# Editing a minibinder against a FeoA-like domain

The starting design is a 94-residue minibinder that lays its third strand along a strand of its target, the ferrous iron transporter FeoA-like domain-containing protein from Marispirochaeta. The binder's second helix rests beside this pairing, and an acidic loop reaches toward a basic patch on the target. All structures and binding outcomes here are computed, and none comes from an experiment.

Target sequence: MRHSDGNTMMTLRTPADLRTGRSCRVSALGKGRSFRARMVSLGIRPGAILTVVGGHGAGPRLLQVGPQRVMIGAEMVRHIFVTEEPYNE

Starting design: MSIEEKIESMDDEELVEFFEAYKEELKKRGIIEGVKPRPGDSSEDDDDDYYLYERKTVNVKSSSGKKERVTLWVYVSKDGKDIELLMRIRPLKQ

A model of the two together, with the target as the first chain:
């Protein structure tokens, strides 16, 4: 049995993997040019900070992105890859 | 009542609930048929599964009384079997 690093499934998270109130940093966008352009136009680009402000389960997520909020459908949110930010006091 | 009129009357929690309900309603109506994608928009290095079906923008008052601009994008999958929505809620400061 190869040690395939079974924990790697936890290295690619999406905003849907975070609880409300948590912040994250966009590490990458999946899919292709059209999807990435849509996300970038909403301020969702690599390096951007997102805060999960609503949504749960398999549904959409409401995210704070700078001065605006963005609601992203469940399928699209799965292609926004993030790392959770450390807690800020 | 038009979609714009419904959105104008909703607070944030209602908008979240509306987002899911509207997606399901569009699926039930079969709006997917008859949509015309933008000509020449796709290329072979673009693996996006969706095209823009509709964009609506309305100004609303949130539950806290703040004026906001809400934009709703309706995307239809290229295979015609699914709909995805995006919404942007931007504060209006005057």
């Amino acid at each position: 049995m190869r040690h395939s690093d079974g924990n790697t499934m936890m290295t690619l998270r999406t905003p849907a993997d975070l609880r409300t109130g948590r912040s994250c940093r966009v590490s990458a966008l999946g899919k292709g040019r059209s999807f990435r352009a849509r996300m970038v136009s909403l301020g969702i680009r690599p390096g951007a900070i997102l805060t999960v402000v609503g949504g749960h389960g398999a549904g959409p997520r409401l995210l704070q992105v700078g001065p605006q909020r963005v609601m992203i459908g469940a399928e699209m949110v799965r292609h926004i890859f993030v790392t959770e930010e450390p807690y800020n006091e | 009542m038009s979609i714009e009129e419904k959105i104008e009357s909703m607070d944030d929690e209602e908008l979240v609930e509306f987002f899911e309900a509207y997606k399901e309603e569009l699926k039930k109506r079969g709006i997917i048929e008859g949509v015309k994608p933008r000509p020449g928009d796709s290329s072979e290095d673009d693996d996006d599964d969706y095209y823009l079906y509709e964009r609506k923008t309305v100004n609303v008052k949130s539950s806290s009384g703040k004026k906001e601009r809400v934009t709703l994008w309706v995307y239809v999958s290229k295979d015609g079997k699914d709909i995805e929505l995006l919404m942007r809620i931007r504060p209006l400061k005057q």

Binder L85, M87 and I89 form backbone hydrogen bonds with target G73, M71 and R69, respectively, while binder L86 sits among hydrophobic target side chains. Below, residues belong to the binder unless marked as the target's. Each round edits the parent sequence, meaning the best design so far, and is judged against it.

## The paired strand and the second helix

Q: Round 1 makes E84D and L85M in the third strand. What happens?

A: The modelled interface improves, and both edits enter the parent sequence. E84 hydrogen-bonds to the backbone of target E75, whereas the shorter D84 bonds to that of target M76 and rests against that residue. M85 keeps the backbone bond to target G73. Aspartate may fit the start of this target helix better, though neither edit is tested alone.

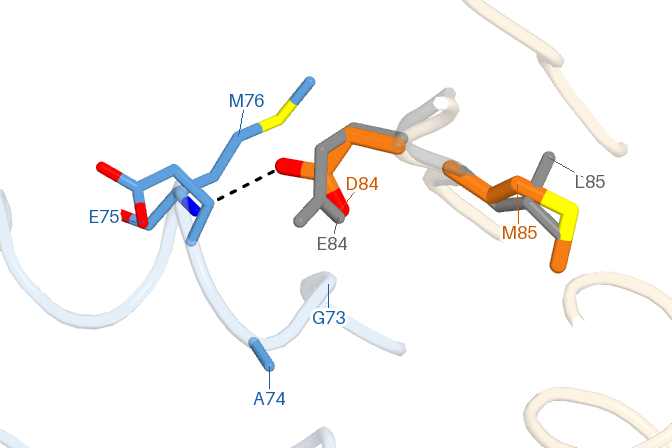
E84D and L85M beside target G73 to M76, with old side chains gray, new ones orange and target residues blue. The close-ups each come from a single predicted structure, whose polar contacts are dashed; the text goes by what most predictions agree on, which may be fewer bonds.

Q: How do E20Q, in the second helix, and I31V, in a loop, fare in round 2?

A: They are predicted to boost binding, and both are kept. Q20 only grazes target P60, against which E20 packs, and position 31 makes no lasting contact. Elsewhere, D48 gains a salt bridge to target K31 and M87 settles against target M71, so the benefit may be indirect.

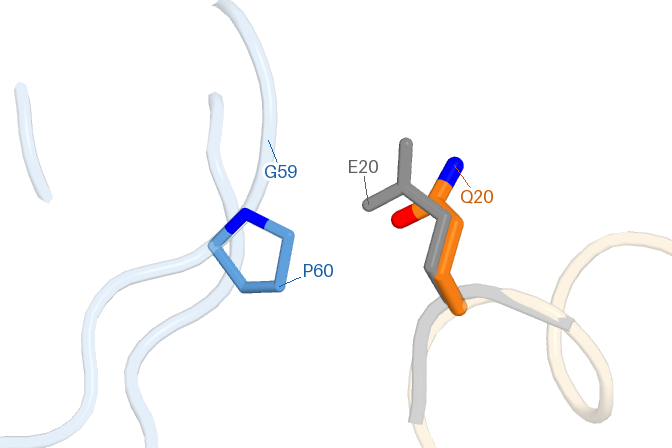
E20Q near target G59 and P60.

Q: Round 3 puts L15R into the second helix. What follows?

A: The modelled interface deteriorates, so the edit is dropped. Leucine lightly brushes target R69 and M71, while arginine brings a positive charge close to target R69. Repulsion is the likely cost. M87 also loses its packing against target M71, although Y50 gains contact with target E75.

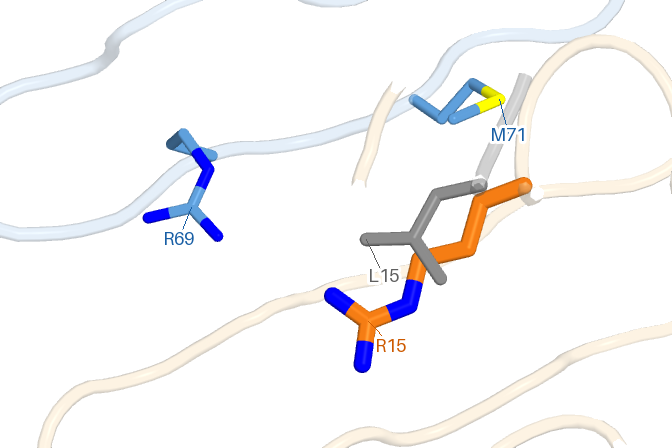
L15R beside target R69 and M71.

## The first strand and the second helix

Q: What does S62N, in the first strand, do in round 4?

A: It is predicted to boost binding and joins the parent sequence. Neither serine nor asparagine touches the target consistently, so the contacts do not explain the gain.

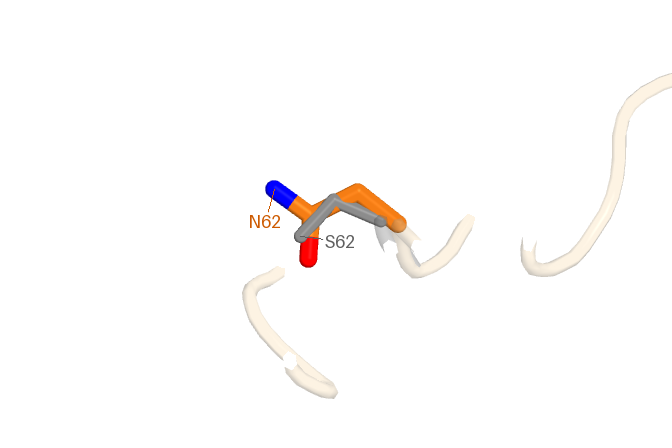
S62N, with no target residue near enough to draw.

Q: Round 5 tries L15R on this updated parent sequence. What is the result?

A: Predicted binding diminishes again, and L15 stays. Arginine once more lies near target R69, this time with no loss of M87 packing, which strengthens the case for charge repulsion.

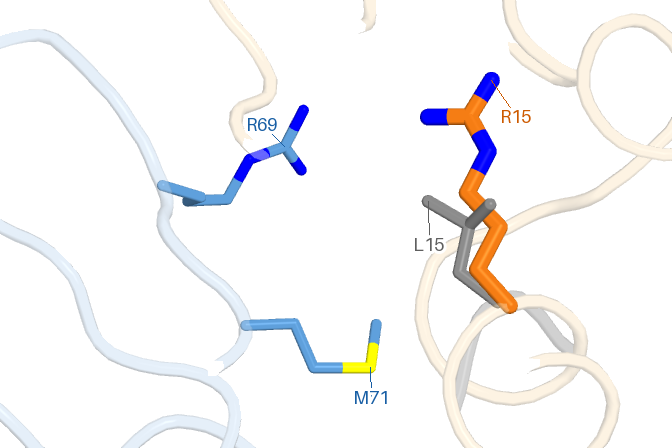
L15R with target R69 and M71 alongside.

Q: In round 6, Y51F removes a hydroxyl from the first strand. How does the design respond?

A: The modelled interface is about as good as before, and the edit is not kept. Neither ring engages the target steadily. A hydrogen bond appears between S43 and target R33, without evident benefit.

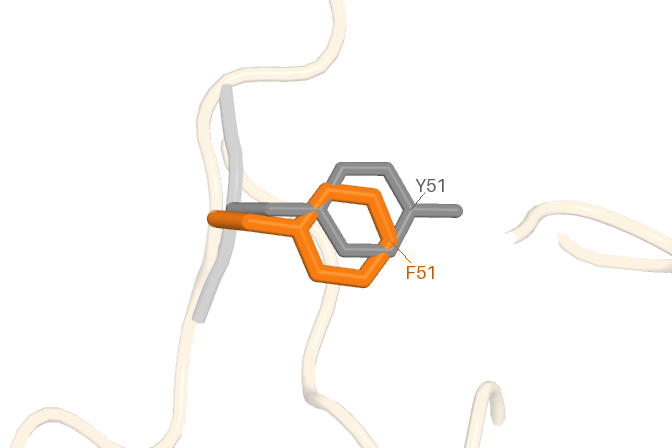
Y51F, with no target residue within drawing range.

Q: Round 7 reverses a charge in the same strand with K56D. What happens?

A: The edit is predicted to diminish binding and is discarded. Neither residue holds a contact with the target, so the interface offers no direct explanation.

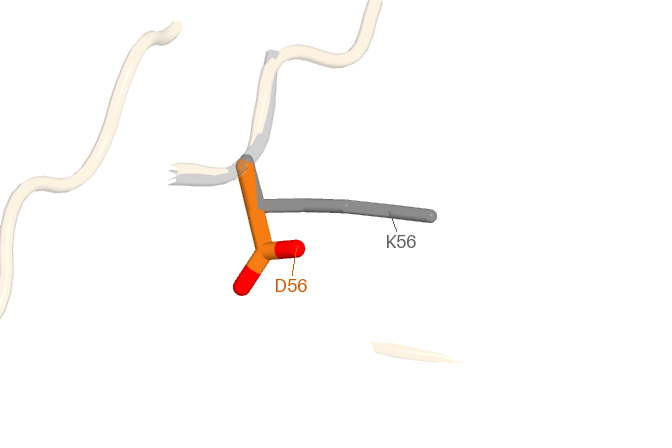
K56D, with no target residue close enough to show.

## The helix face and the hydrophobic patch

Q: What comes of combining L15R and Q20E in round 8?

A: The modelled interface deteriorates, leaving the parent sequence unchanged. R15 again approaches target R69. Q20 rests on target P60 in the current parent sequence, whereas E20 only skims target G59 and P60, and M87 loses its packing with target M71. Given the earlier rounds, L15R could account for the decline by itself.

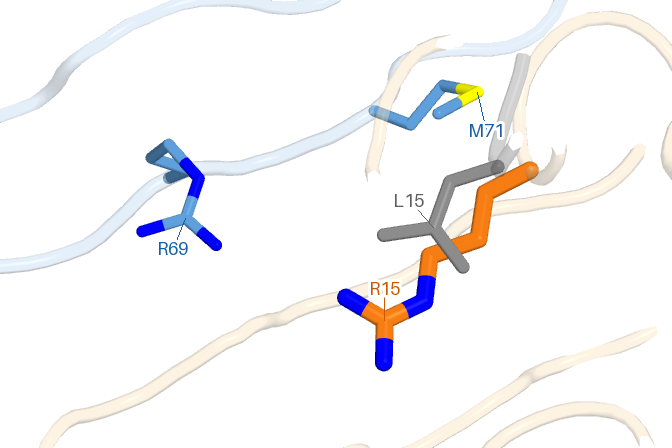
L15R next to target R69 and M71.

Q: Round 9 pairs L15R with L86I in the third strand. How does this compare?

A: Predicted binding diminishes, and neither edit is retained. R15 faces the same like charge. I86 keeps leucine's contacts with target L42, I72 and M76 but trades target M39 for target R38. This pair cannot show what isoleucine does on its own.

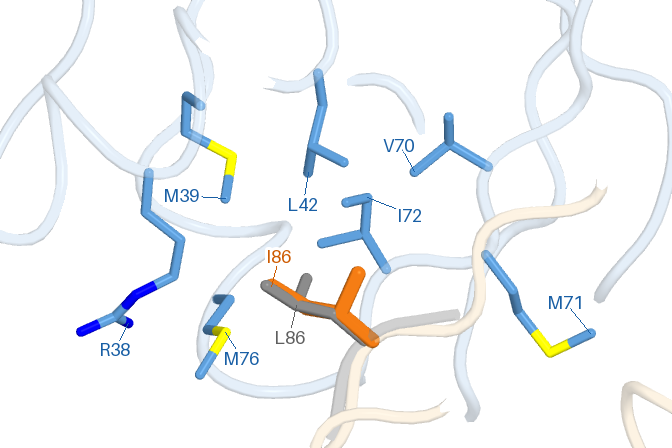
L86I among target R38, M39, L42, I72 and M76.

Q: What about Q20E with the loop edit S42P, in round 10?

A: Predicted binding holds about level, and the parent sequence stands. E20 lies against target P60 as Q20 does, and position 42 has no stable target contact either way. Position 20 thus seems to tolerate both amide and acid, a reason for caution in crediting E20Q for round 2.

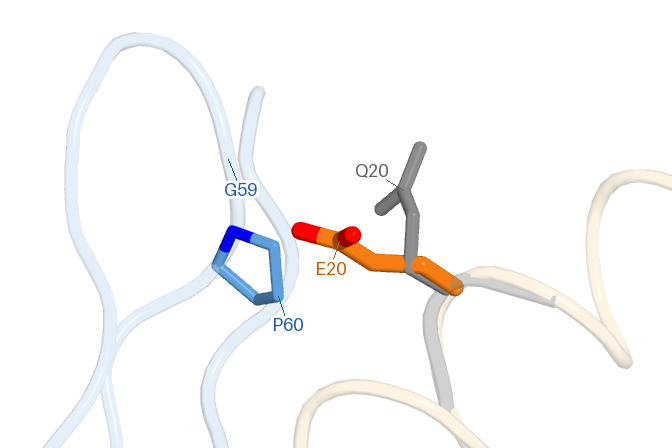
Q20E beside target G59 and P60.

Q: Round 11 makes L86I alone. What is its effect?

A: The modelled interface is essentially level, so L86 remains. Isoleucine again exchanges target M39 for target R38, and Y75 gains a hydrogen bond to that arginine. The patch appears to accept either aliphatic isomer, which points to L15R as the liability in round 9.

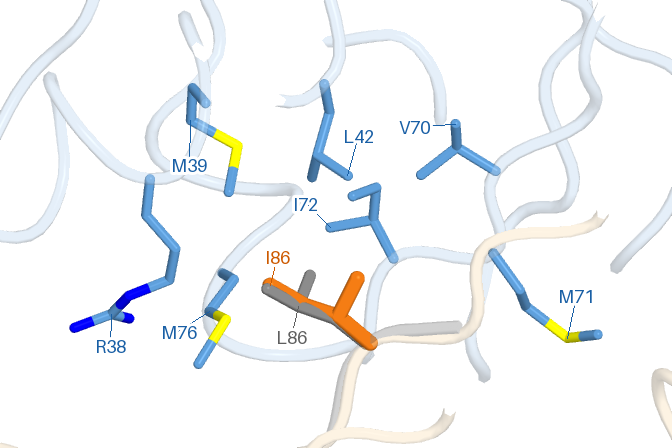
L86I facing target R38, M39, L42, I72 and M76.

## The third strand and its surroundings

Q: How do D84E and M85I perform in round 12?

A: They are predicted to diminish binding and are set aside. In the parent sequence, D84 now hydrogen-bonds to the backbone of target A74, E75 and M76, and E84 loses these bonds. I85 also loses the backbone pairing with target G73. Glutamate's extra length, isoleucine's branching near the backbone, or both may unsettle this end of the strand.

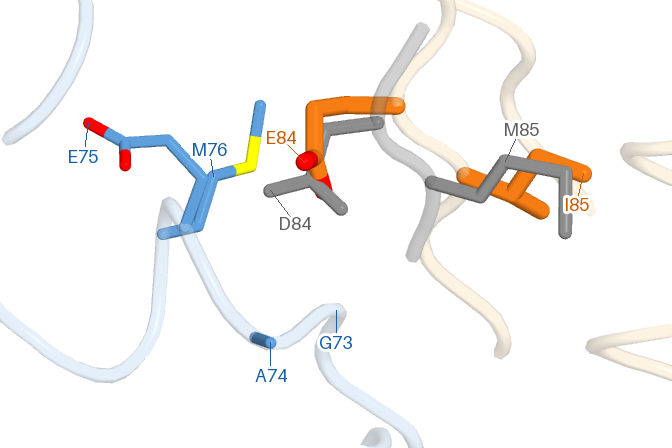
D84E and M85I beside target G73 to M76.

Q: Round 13 reverses a charge in a binder loop with R38E. What follows?

A: Predicted binding hardly moves, and the edit is not adopted. Neither side chain has a steady partner on the target, consistent with charge mattering little here.

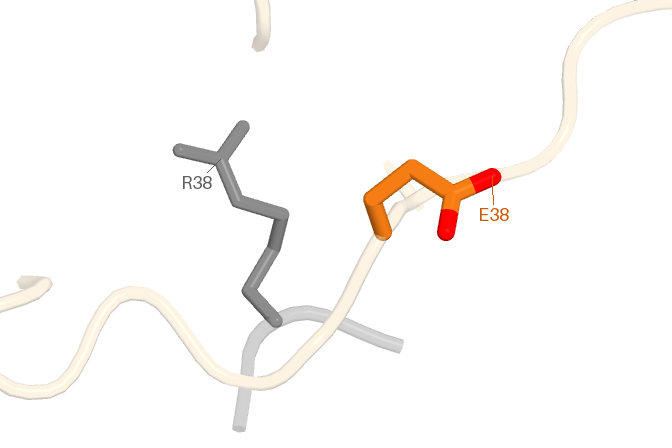
Binder R38E, with the old binder overlaid on the new pose and no target residue near enough to draw.

Q: Round 14 combines E68K, in the second strand, with L86Q. What happens?

A: The modelled interface deteriorates sharply, and both edits are rejected. K68 forfeits the salt bridge to target R69. Q86 keeps contact with target L42 but loses target M39, I72 and M76, plausibly because a polar amide suits this oily surface poorly. Y75 and D84 also lose some contacts. Either edit could be costly.

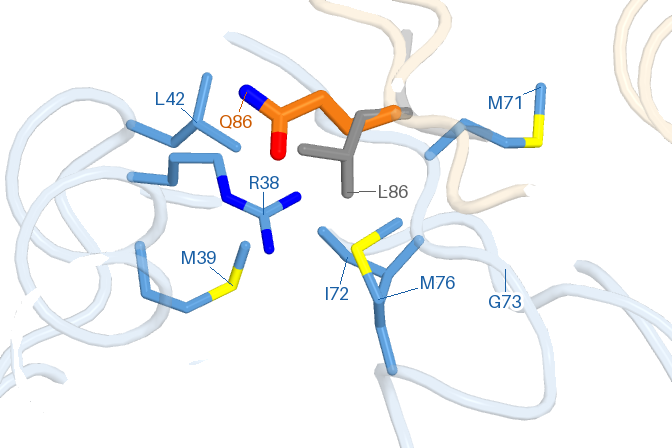
L86Q near target M39, L42, I72 and M76.

Q: What do F19L and M87L, in the second helix and third strand, do in round 15?

A: Together they diminish predicted binding and are not carried forward. The F19 ring spans target P60, M71 and G73, while the smaller leucine reaches only target M71. L87 preserves both the backbone bond and the packing with target M71. Lost aromatic coverage is therefore the likelier cause, though it is not isolated.

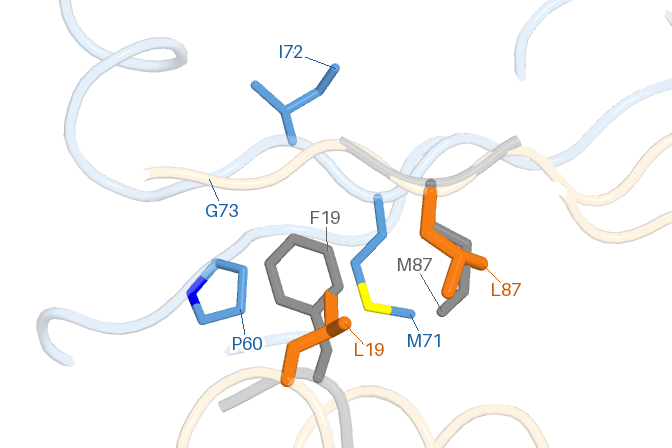
F19L and M87L around target P60, M71, I72 and G73.

Q: Round 16 joins D12P, in the second helix, to D84E. What is the outcome?

A: Binding is predicted to diminish greatly, so the parent sequence is retained. P12 still touches target L62 but gives up the packing and salt bridge with target R69. E84 bonds to the backbone of target E75 but no longer to target A74 or M76, and M87 loses packing against target M71. Weakening separate polar anchors together may explain the size of the drop.

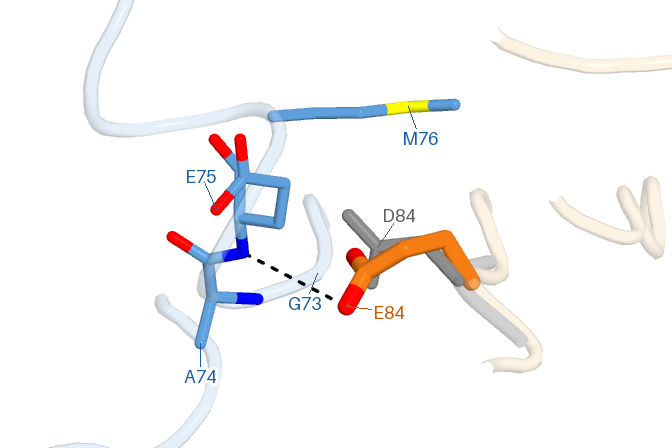
D84E against target G73, A74, E75 and M76.

Q: In round 17, L15A shrinks one side chain and L86F enlarges another. How does the design fare?

A: The modelled interface deteriorates severely, and both leucines stay. A15 still brushes target M71, and F86 touches the same target residues as the tolerated I86, so contacts alone do not explain the loss. The ring may crowd the patch, or alanine may leave the helix poorly supported.

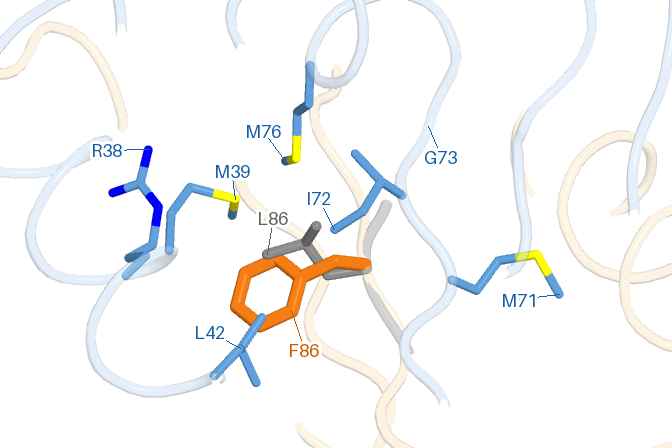
L86F among target R38, M39, L42, I72 and M76.

## The rim near the basic patch

Q: Round 18 makes E17N in the second helix and Y50R in the first strand. What results?

A: Predicted binding is about unchanged, and neither edit is kept. Position 17 makes no regular target contact. R50 gives up tyrosine's packing against target E75 and approaches the like-charged target K31, while D84 loses some backbone bonds. These changes look unfavorable, so the contacts do not account for the level outcome.

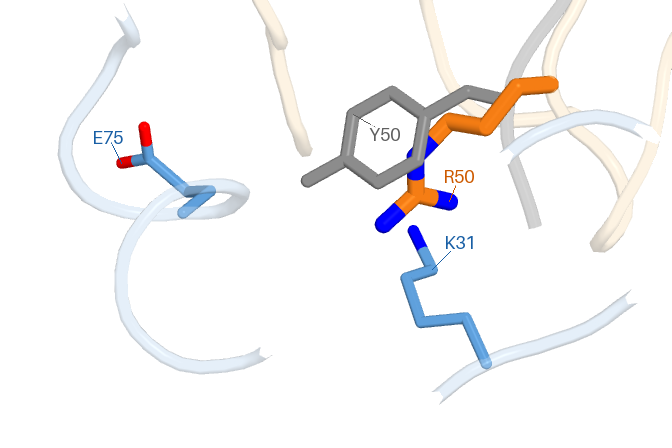
Y50R with target K31 and E75.

## The whole interface

The best design is the parent sequence reached in round 4, carrying E20Q, I31V, S62N, E84D and L85M. Its modelled interface improves greatly on the start and is predicted with confidence.

Final design: MSIEEKIESMDDEELVEFFQAYKEELKKRGVIEGVKPRPGDSSEDDDDDYYLYERKTVNVKNSSGKKERVTLWVYVSKDGKDIDMLMRIRPLKQ

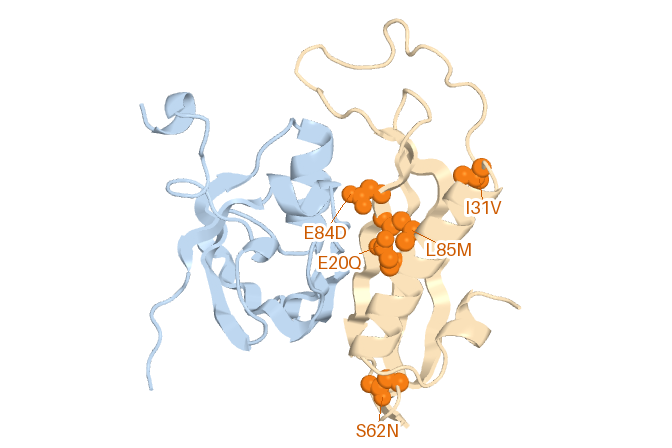
The final complex, with the target pale blue, the binder pale orange and side chains that differ from the start as orange spheres.

For this target, the predictions favor a binder strand whose positions 85, 87 and 89 pair with the backbone of target G73, M71 and R69. On that strand, they favor a short aspartate at 84 to meet the backbone of target A74 to M76, and leucine or isoleucine at 86 for the patch around target L42, I72 and M76. Around it, the favored design keeps aromatic F19 over target P60 and M71, acidic D12 and E68 beside target R69, and an acidic loop facing target K31, R33 and R38.

The clearest thing to avoid is arginine at 15, next to target R69. Evidence from paired edits also argues against glutamine or phenylalanine at 86, glutamate at 84, a smaller side chain at 19, and removing the acids that partner target R69.